# Nanobody design against PqqD

The target was coenzyme PQQ synthesis protein D (PqqD) from Actinomycetes.

Target sequence, possibly one domain of the protein: MVTFAARVILTETEHGTVLLDERTGRYWITNDTATTVLRSFAEGGTVLDAASALCESNPGLDMNDAERDVTALLDQLRHGGLVLS

Starting nanobody (VHH) sequence: QVQLQESGGGLVQPGGSLRLSCSASGSISSFIAMGWYRQALGKQRELVANIFSFGLKIYIDSVKGRFTISRDNAKNMVYLQMNSLKPEDTAVYFCNAGSQKGFITLLDDGYWGQGTQVTVSS

Predicted complex (target, then binder):
């Protein structure tokens, strides 16, 4: 289960998700792939749930590649301090 | 290798207005976001306003209703109209341009201008 830090505000837009870290005042913008993953995490989804969501929205993407993308994004979120553990 | 140049800063009385301009040496249409940040003496630089290439504008709470950000892609310009200025708005104001890279992009990880001083003093 992936949990965003309480100080992080997520706003979905038509062109990606904007993340604000209220402690630092820094902003991130995501692509469509990351928005799908972040939506799944916000709903309480696991890495596997998010990877399944990517495969459903991208015919031809296999589950191993989807898991790799989700894990890469999660690592970036952790390095940015945007998620707990 | 885009260069950004701010202008329009100055000394103004409380309640006054200033318009900041940011000129880019190249096309700004490829940047996902352009924005204004400010740094007051002895403090960390903070976001003031961002404008995304798709039109979304973001302001910090302290400037909402007083400041307006806009962009003119044809002229490679970004503007900050600052109305009802207060002494706490005193700072060096910096223009920033950010490009989207990969899954997630930190918006202030792009190009910076050199800054323009805004002083609001009675």

The site comprised target strand residues, including Val18 and Arg26 through Thr30, loop residues such as His15 and Asn31, and a helical surface including Thr33, Asp69, Leu73 and Gln76. The binder's CDR3 ran along the strand, pairing backbone to backbone, and reached the helices, while its CDR2 lay against His15, Val18, Tyr27 and Ile29.

All structures and binding outcomes here were computed, and none came from an assay. Each design made substitutions in the parent, the best binder up to that point. Numbering is sequential along each chain and follows no antibody scheme.

## 1. Leucine 106 to arginine

Predicted affinity improved after changing leucine 106 to arginine, and this design became the parent. The CDR3 leucine had packed against target Arg26 and Trp28. Arginine kept the Trp28 contact but put a like charge near Arg26, and binder Asp108 lost its salt bridge to that residue. A long, cationic side chain may suit the indole ring, though the contacts alone did not explain the gain.

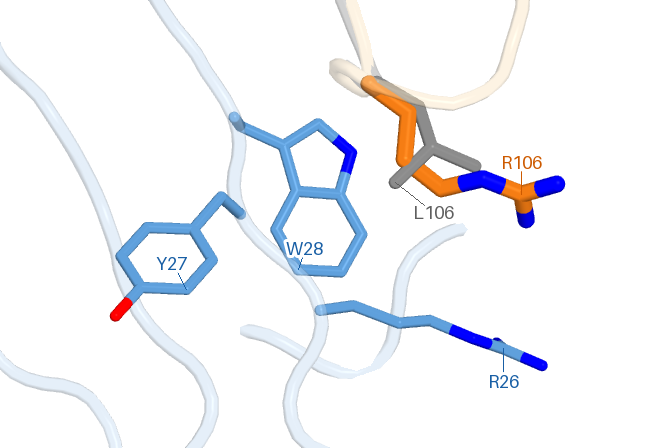
Leucine 106 (old side chain, gray) to arginine (new, orange), with target Arg26, Tyr27 and Trp28 in blue. Here and below, any dashes link polar atoms that lie close in one sampled model; the discussion ignores those that don't recur across predictions.

## 2. Leucine 107 to phenylalanine

For leucine 107 to phenylalanine, the computed call was much worse. In the parent, this CDR3 leucine made a backbone hydrogen bond with target Tyr27 and nestled against Tyr27 and Ile29. The variant could not be placed reliably on the target, perhaps because a rigid ring did not fit so close to the paired strands.

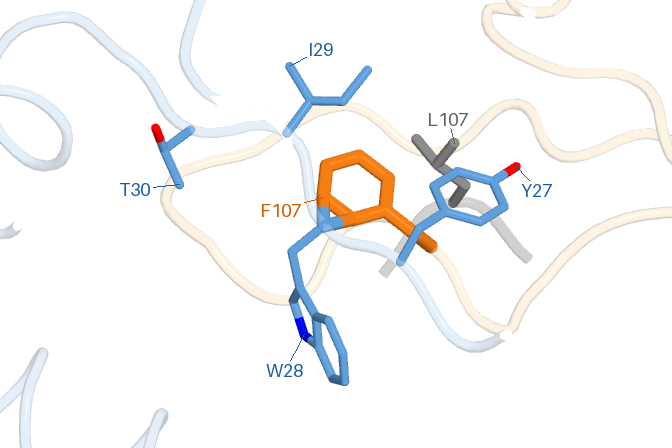
Leucine 107 to phenylalanine, with target Tyr27, Trp28, Ile29 and Thr30.

## 3. Phenylalanine 52 to leucine and arginine 106 to asparagine

Carrying phenylalanine 52 to leucine and arginine 106 to asparagine, the binder was predicted to bind far worse than the parent. Phe52 in CDR2 had covered target Val18 and Ile29, and Arg106 had rested on target Trp28. Both replacements were smaller, but no dependable complex emerged, and their effects could not be separated.

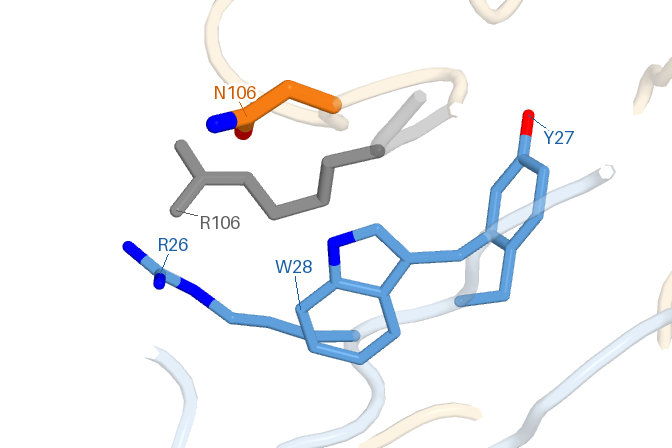
Arginine 106 to asparagine, with target Arg26, Tyr27 and Trp28.

## 4. Phenylalanine 103 to glycine

The phenylalanine 103 to glycine variant was a much worse predicted binder than the parent. Glycine preserved the CDR3 backbone hydrogen bond with target Asn31 but gave up the ring's packing against Thr33, Asp69 and Leu73. New contacts from binder Asn50 and Phe52 to target Tyr27 did not compensate, suggesting that the helical surface needed a substantial side chain.

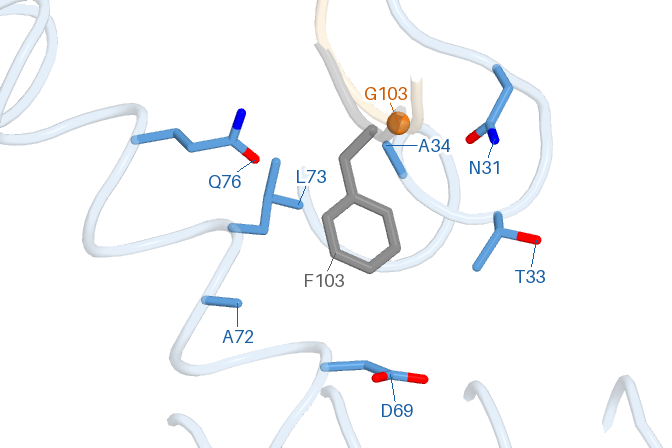
Phenylalanine 103 to glycine, with target Asn31, Thr33, Asp69 and Leu73.

## 5. Arginine 106 to serine

When the arginine 106 to serine variant was compared with the parent, its modelled binding was judged worse. Serine still touched target Trp28 and replaced the like-charge pairing with a hydrogen bond to Arg26, while binder Asp108 regained its salt bridge. The tidier electrostatics did not help, possibly because covering Trp28 with a long side chain mattered more.

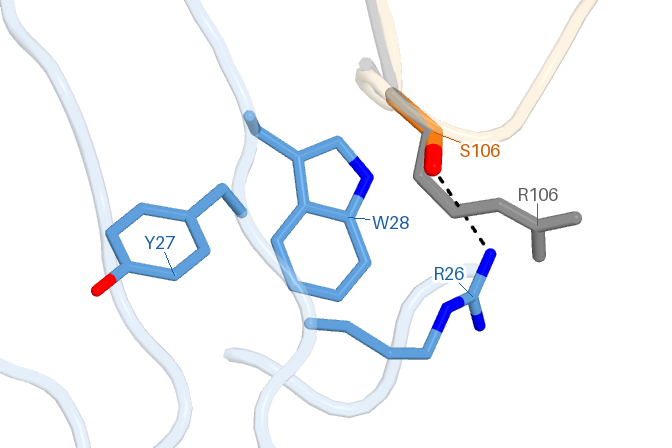
Arginine 106 to serine, with target Arg26, Tyr27 and Trp28.

## 6. Phenylalanine 52 to arginine

Expected affinity fell sharply after changing phenylalanine 52 to arginine. The ring had packed against target Val18 and Ile29, and the variant had no trustworthy binding pose. Those nonpolar side chains offer no partner for a charge, which probably made arginine costly to bury.

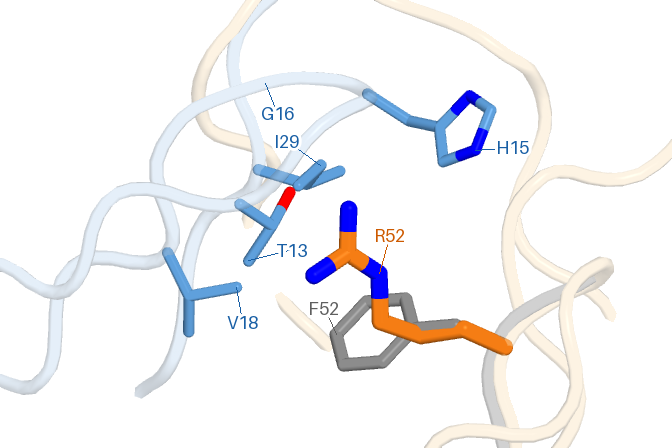
Phenylalanine 52 to arginine, overlaid on the parent's pose, with target His15, Val18 and Ile29.

## 7. Phenylalanine 52 to alanine and isoleucine 104 to valine

For phenylalanine 52 to alanine with isoleucine 104 to valine, the predicted call was far worse. Ala52 lost target Val18 and only grazed Ile29. In CDR3, Ile104 had sat among target Trp28, Thr30, Leu73 and Gln76; valine packed only against Trp28, with a backbone hydrogen bond to Gln76. Either truncation could have cost useful nonpolar contact, and small gains elsewhere did not offset the pair.

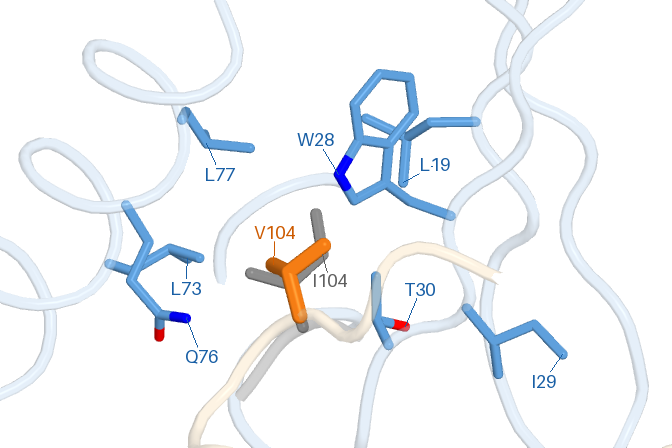
Isoleucine 104 to valine, with target Trp28, Thr30, Leu73 and Gln76.

## 8. Phenylalanine 54 to tyrosine and phenylalanine 103 to histidine

With phenylalanine 54 to tyrosine and phenylalanine 103 to histidine, the binder was expected to bind worse than the parent. Tyr54 in CDR2 stayed against target His15. His103 kept the backbone pairing and Thr33 contact and added a hydrogen bond and packing with target Asn31, but no longer reached Asp69 or Leu73. That retreat may have contributed, although this design did not isolate it.

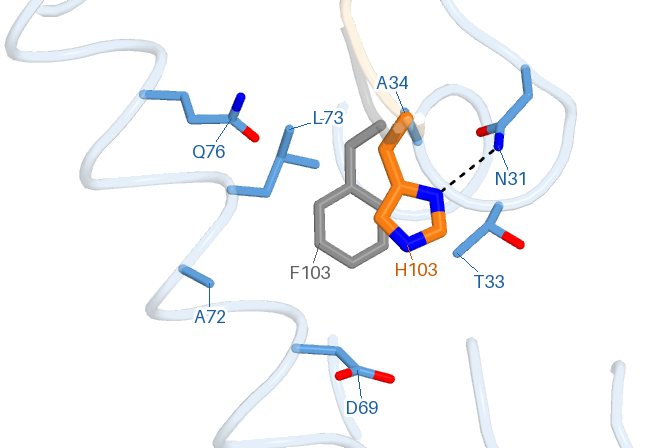
Phenylalanine 103 to histidine, with target Asn31, Thr33, Asp69 and Leu73.

## 9. Phenylalanine 103 to valine and threonine 105 to alanine

The variant combining phenylalanine 103 to valine and threonine 105 to alanine was computed to be a much poorer binder than the parent. Both positions kept their backbone hydrogen bonds, to target Asn31 and Ile29 respectively. Valine, however, touched target Ala34 in place of Thr33, Asp69 and Leu73. This resembled the loss with glycine, though removing the strand-favoring threonine may also have mattered.

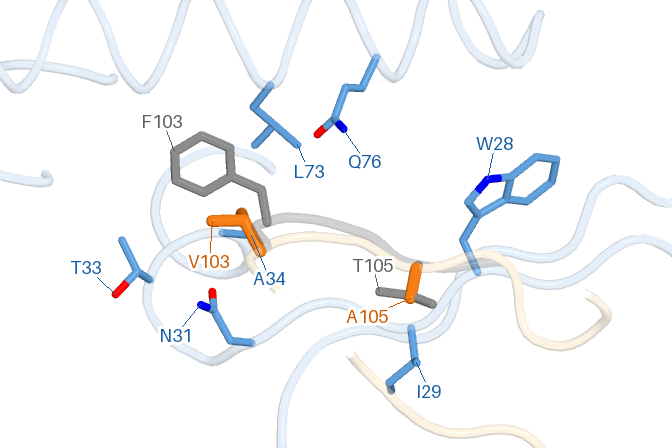
Phenylalanine 103 to valine and threonine 105 to alanine, with target Ile29, Asn31, Ala34 and Leu73.

## 10. Isoleucine 104 to aspartate and leucine 107 to phenylalanine

Set against the parent, isoleucine 104 to aspartate with leucine 107 to phenylalanine was judged far worse in predicted binding. No reliable pose was found. Aspartate would have brought a charge to isoleucine's largely nonpolar place by target Trp28 and Leu73. However, Phe107 alone had already unsettled the modelled complex, so the aspartate's own cost remained unknown.

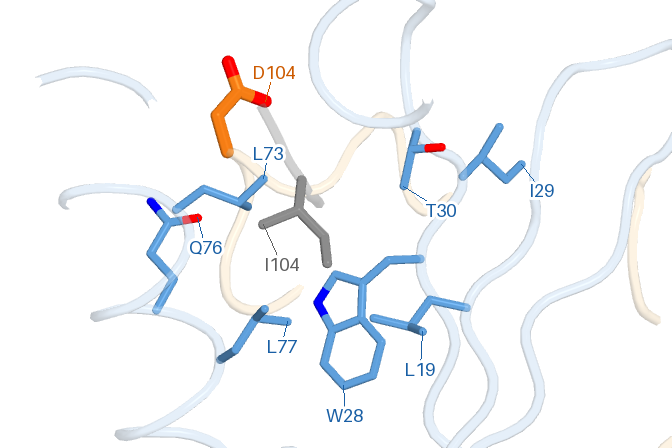
Isoleucine 104 to aspartate, with target Trp28, Thr30, Leu73 and Gln76.

## 11. Phenylalanine 52 to tyrosine and phenylalanine 103 to methionine

Computed affinity was greatly reduced after changing phenylalanine 52 to tyrosine and phenylalanine 103 to methionine. Tyr52 still covered target Val18 and Ile29. Met103 kept its backbone bond and met target Asn31, Asp69, Ala72 and Leu73, losing Thr33. Such similar contacts did not explain the drop; a hydroxyl near nonpolar residues or the loss of a rigid ring could each have played a part.

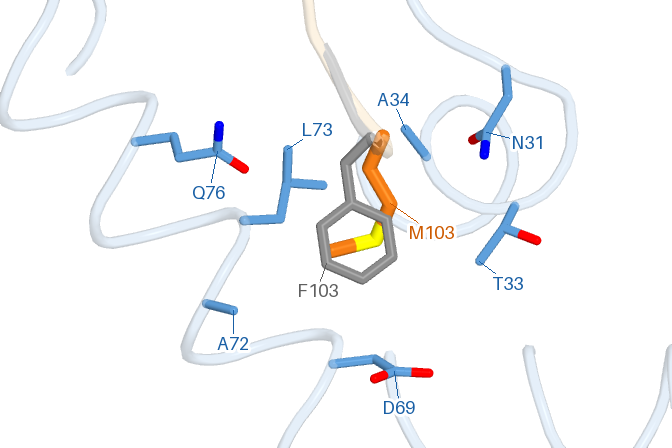
Phenylalanine 103 to methionine, with target Asn31, Asp69, Ala72 and Leu73.

## 12. Isoleucine 58 to methionine

The modelled call for isoleucine 58 to methionine was worse. This CDR2 isoleucine had leaned on target Tyr27, and methionine kept that contact while also reaching Val18. The extra reach brought no benefit, perhaps because a flexible chain costs more to hold in place than a branched one.

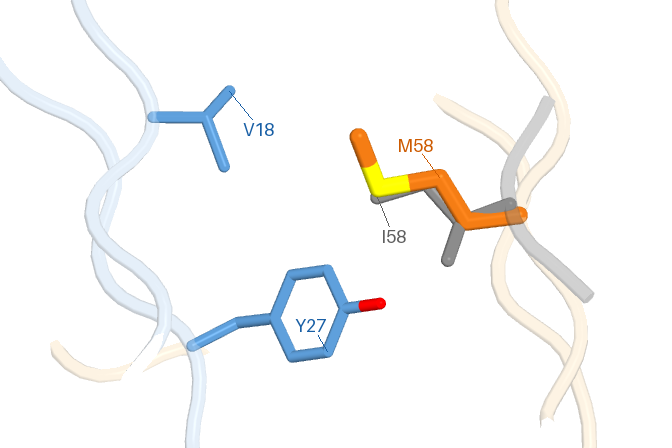
Isoleucine 58 to methionine, with target Val18 and Tyr27.

## 13. Phenylalanine 54 to tyrosine

Carrying only phenylalanine 54 to tyrosine, the binder was predicted to bind worse than the parent. The ring remained on target His15, but binder Ile32, Phe52 and Ile104 lost contact with target Ile29, Val18 and Thr30 respectively, while binder Phe103 gained Ala72 and Gln76. The hydroxyl seemed to shift the binder away from the strands. This substitution could therefore account for some or all of the loss in design 8.

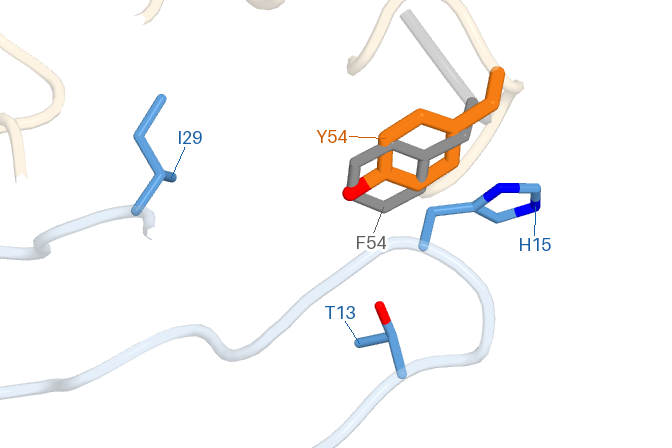
Phenylalanine 54 to tyrosine, with target Thr13, His15 and Ile29.

## 14. Glutamine 100 to arginine

The glutamine 100 to arginine variant was a better predicted binder than the parent and replaced it. This CDR3 glutamine had hydrogen-bonded to the backbone of target Ile29 and touched Asn31. Arginine instead bonded to the backbones of target His15 and Thr30, its length and guanidinium group plausibly letting it bridge loop and strand. Binder Phe54 also gained contact with target Ile29, while Leu107 lost it.

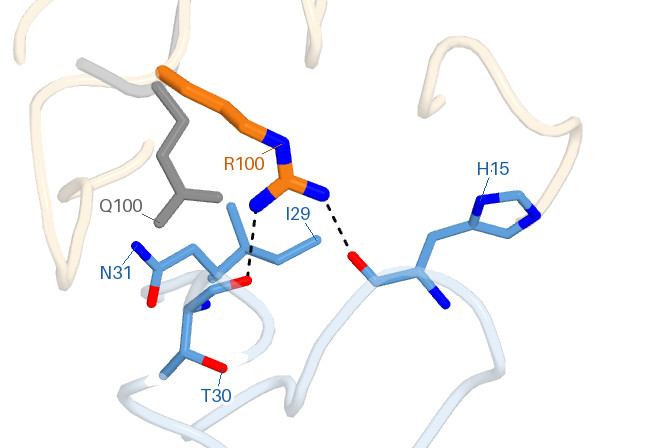
Glutamine 100 to arginine, with target His15, Ile29, Thr30 and Asn31.

## 15. Glycine 98 to valine and phenylalanine 103 to tryptophan

Compared with the parent, glycine 98 to valine with phenylalanine 103 to tryptophan was judged better in modelled binding, and both were carried forward. Position 98 in CDR3 made no lasting target contact before or after. Trp103 kept the backbone pairing and the packing on target Thr33, Asp69 and Leu73, trading Ala72 and Gln76 for Asn31, Ala34 and Leu54. Binder Leu107 regained target Ile29, while Gly102 lost its bond to Asn31. The larger ring may have filled the helical surface better, or valine may have stiffened the loop; neither was tested alone.

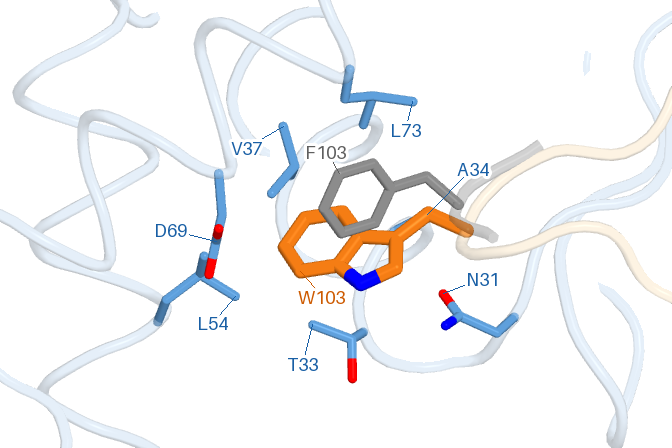
Phenylalanine 103 to tryptophan, with target Asn31, Thr33, Ala34, Leu54, Asp69 and Leu73.

## 16. Isoleucine 32 to methionine and leucine 107 to arginine

Predicted affinity dropped steeply after changing isoleucine 32 to methionine and leucine 107 to arginine. Ile32 in CDR1 had touched target Ile29, and Leu107 had packed against Tyr27 and Ile29. The variant gave no convincing complex. A charge in that hydrophobic cluster was a plausible cause, but the methionine could not be excluded.

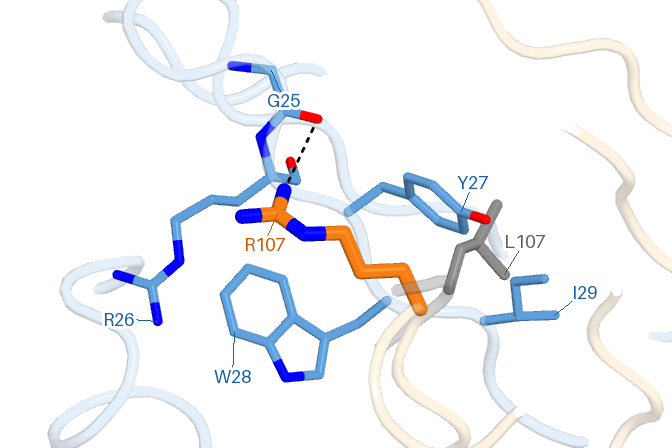
Leucine 107 to arginine, with target Arg26, Tyr27, Trp28 and Ile29.

## 17. Phenylalanine 54 to isoleucine and arginine 106 to valine

For phenylalanine 54 to isoleucine with arginine 106 to valine, the computed call was much worse. Ile54 kept target His15 but exchanged Ile29 for Thr13, and Val106 still touched target Trp28. Losing the aromatic ring, shortening the side chain over Trp28, or both may have been responsible.

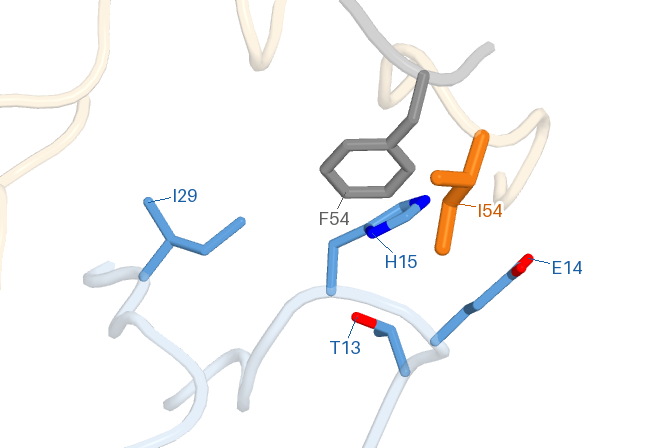
Phenylalanine 54 to isoleucine, with target Thr13, His15 and Ile29.

## 18. Phenylalanine 54 to tryptophan

With phenylalanine 54 to tryptophan, the binder was expected to bind about as well as the parent, which was retained. Tryptophan covered target His15 and Ile29 as phenylalanine had, while binder Leu56 and Arg100 picked up contacts with target Thr13 and Asn31. The position apparently had room for a larger ring but little use for it.

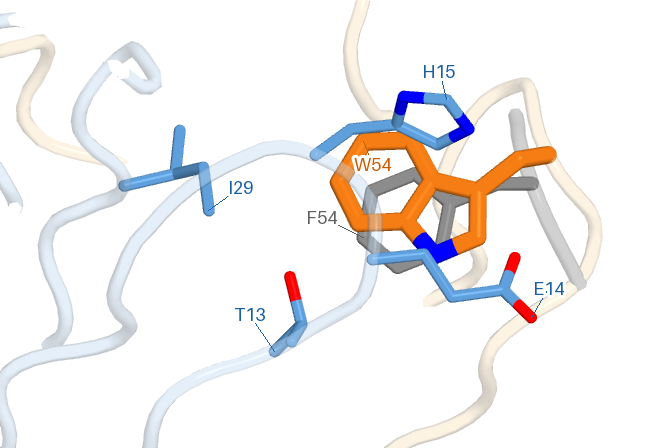
Phenylalanine 54 to tryptophan, with target Thr13, His15 and Ile29.

## The final design and what the target favored

The best was design 15, carrying glycine 98 to valine, glutamine 100 to arginine, phenylalanine 103 to tryptophan and leucine 106 to arginine. It was predicted to bind far better than the starting nanobody, with a confidently modelled interface.

Final sequence: QVQLQESGGGLVQPGGSLRLSCSASGSISSFIAMGWYRQALGKQRELVANIFSFGLKIYIDSVKGRFTISRDNAKNMVYLQMNSLKPEDTAVYFCNAVSRKGWITRLDDGYWGQGTQVTVSS

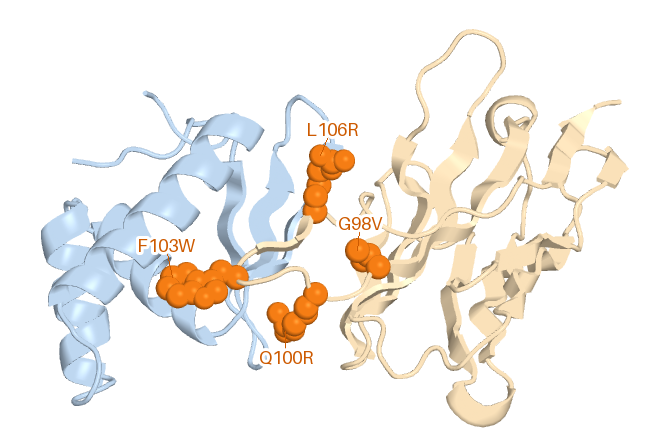
The final complex, with the target in pale blue, the binder in pale orange and the substituted side chains as orange spheres.

The predictions favored a CDR3 whose backbone at 103, 105 and 107 paired with target Asn31, Ile29 and Tyr27, supported by well-fitted side chains. Position 103 did best with a large aromatic against the helices: tryptophan, tested alongside Val98. Arginine was preferred at 100, reaching the target backbone at His15 and Thr30, and at 106, over target Trp28. Leucine suited 107, and isoleucine remained at 104, although it was never varied alone. In CDR2, the models favored phenylalanine at 52 over target Val18 and Ile29, phenylalanine or tryptophan at 54 against His15, and isoleucine at 58 against Tyr27.

The predictions argued against stripping the side chain from 103, a charge at 52, phenylalanine at 107, tyrosine at 54 and methionine at 58. They also gave no reason to shorten Arg106 for the sake of polar contacts with target Arg26.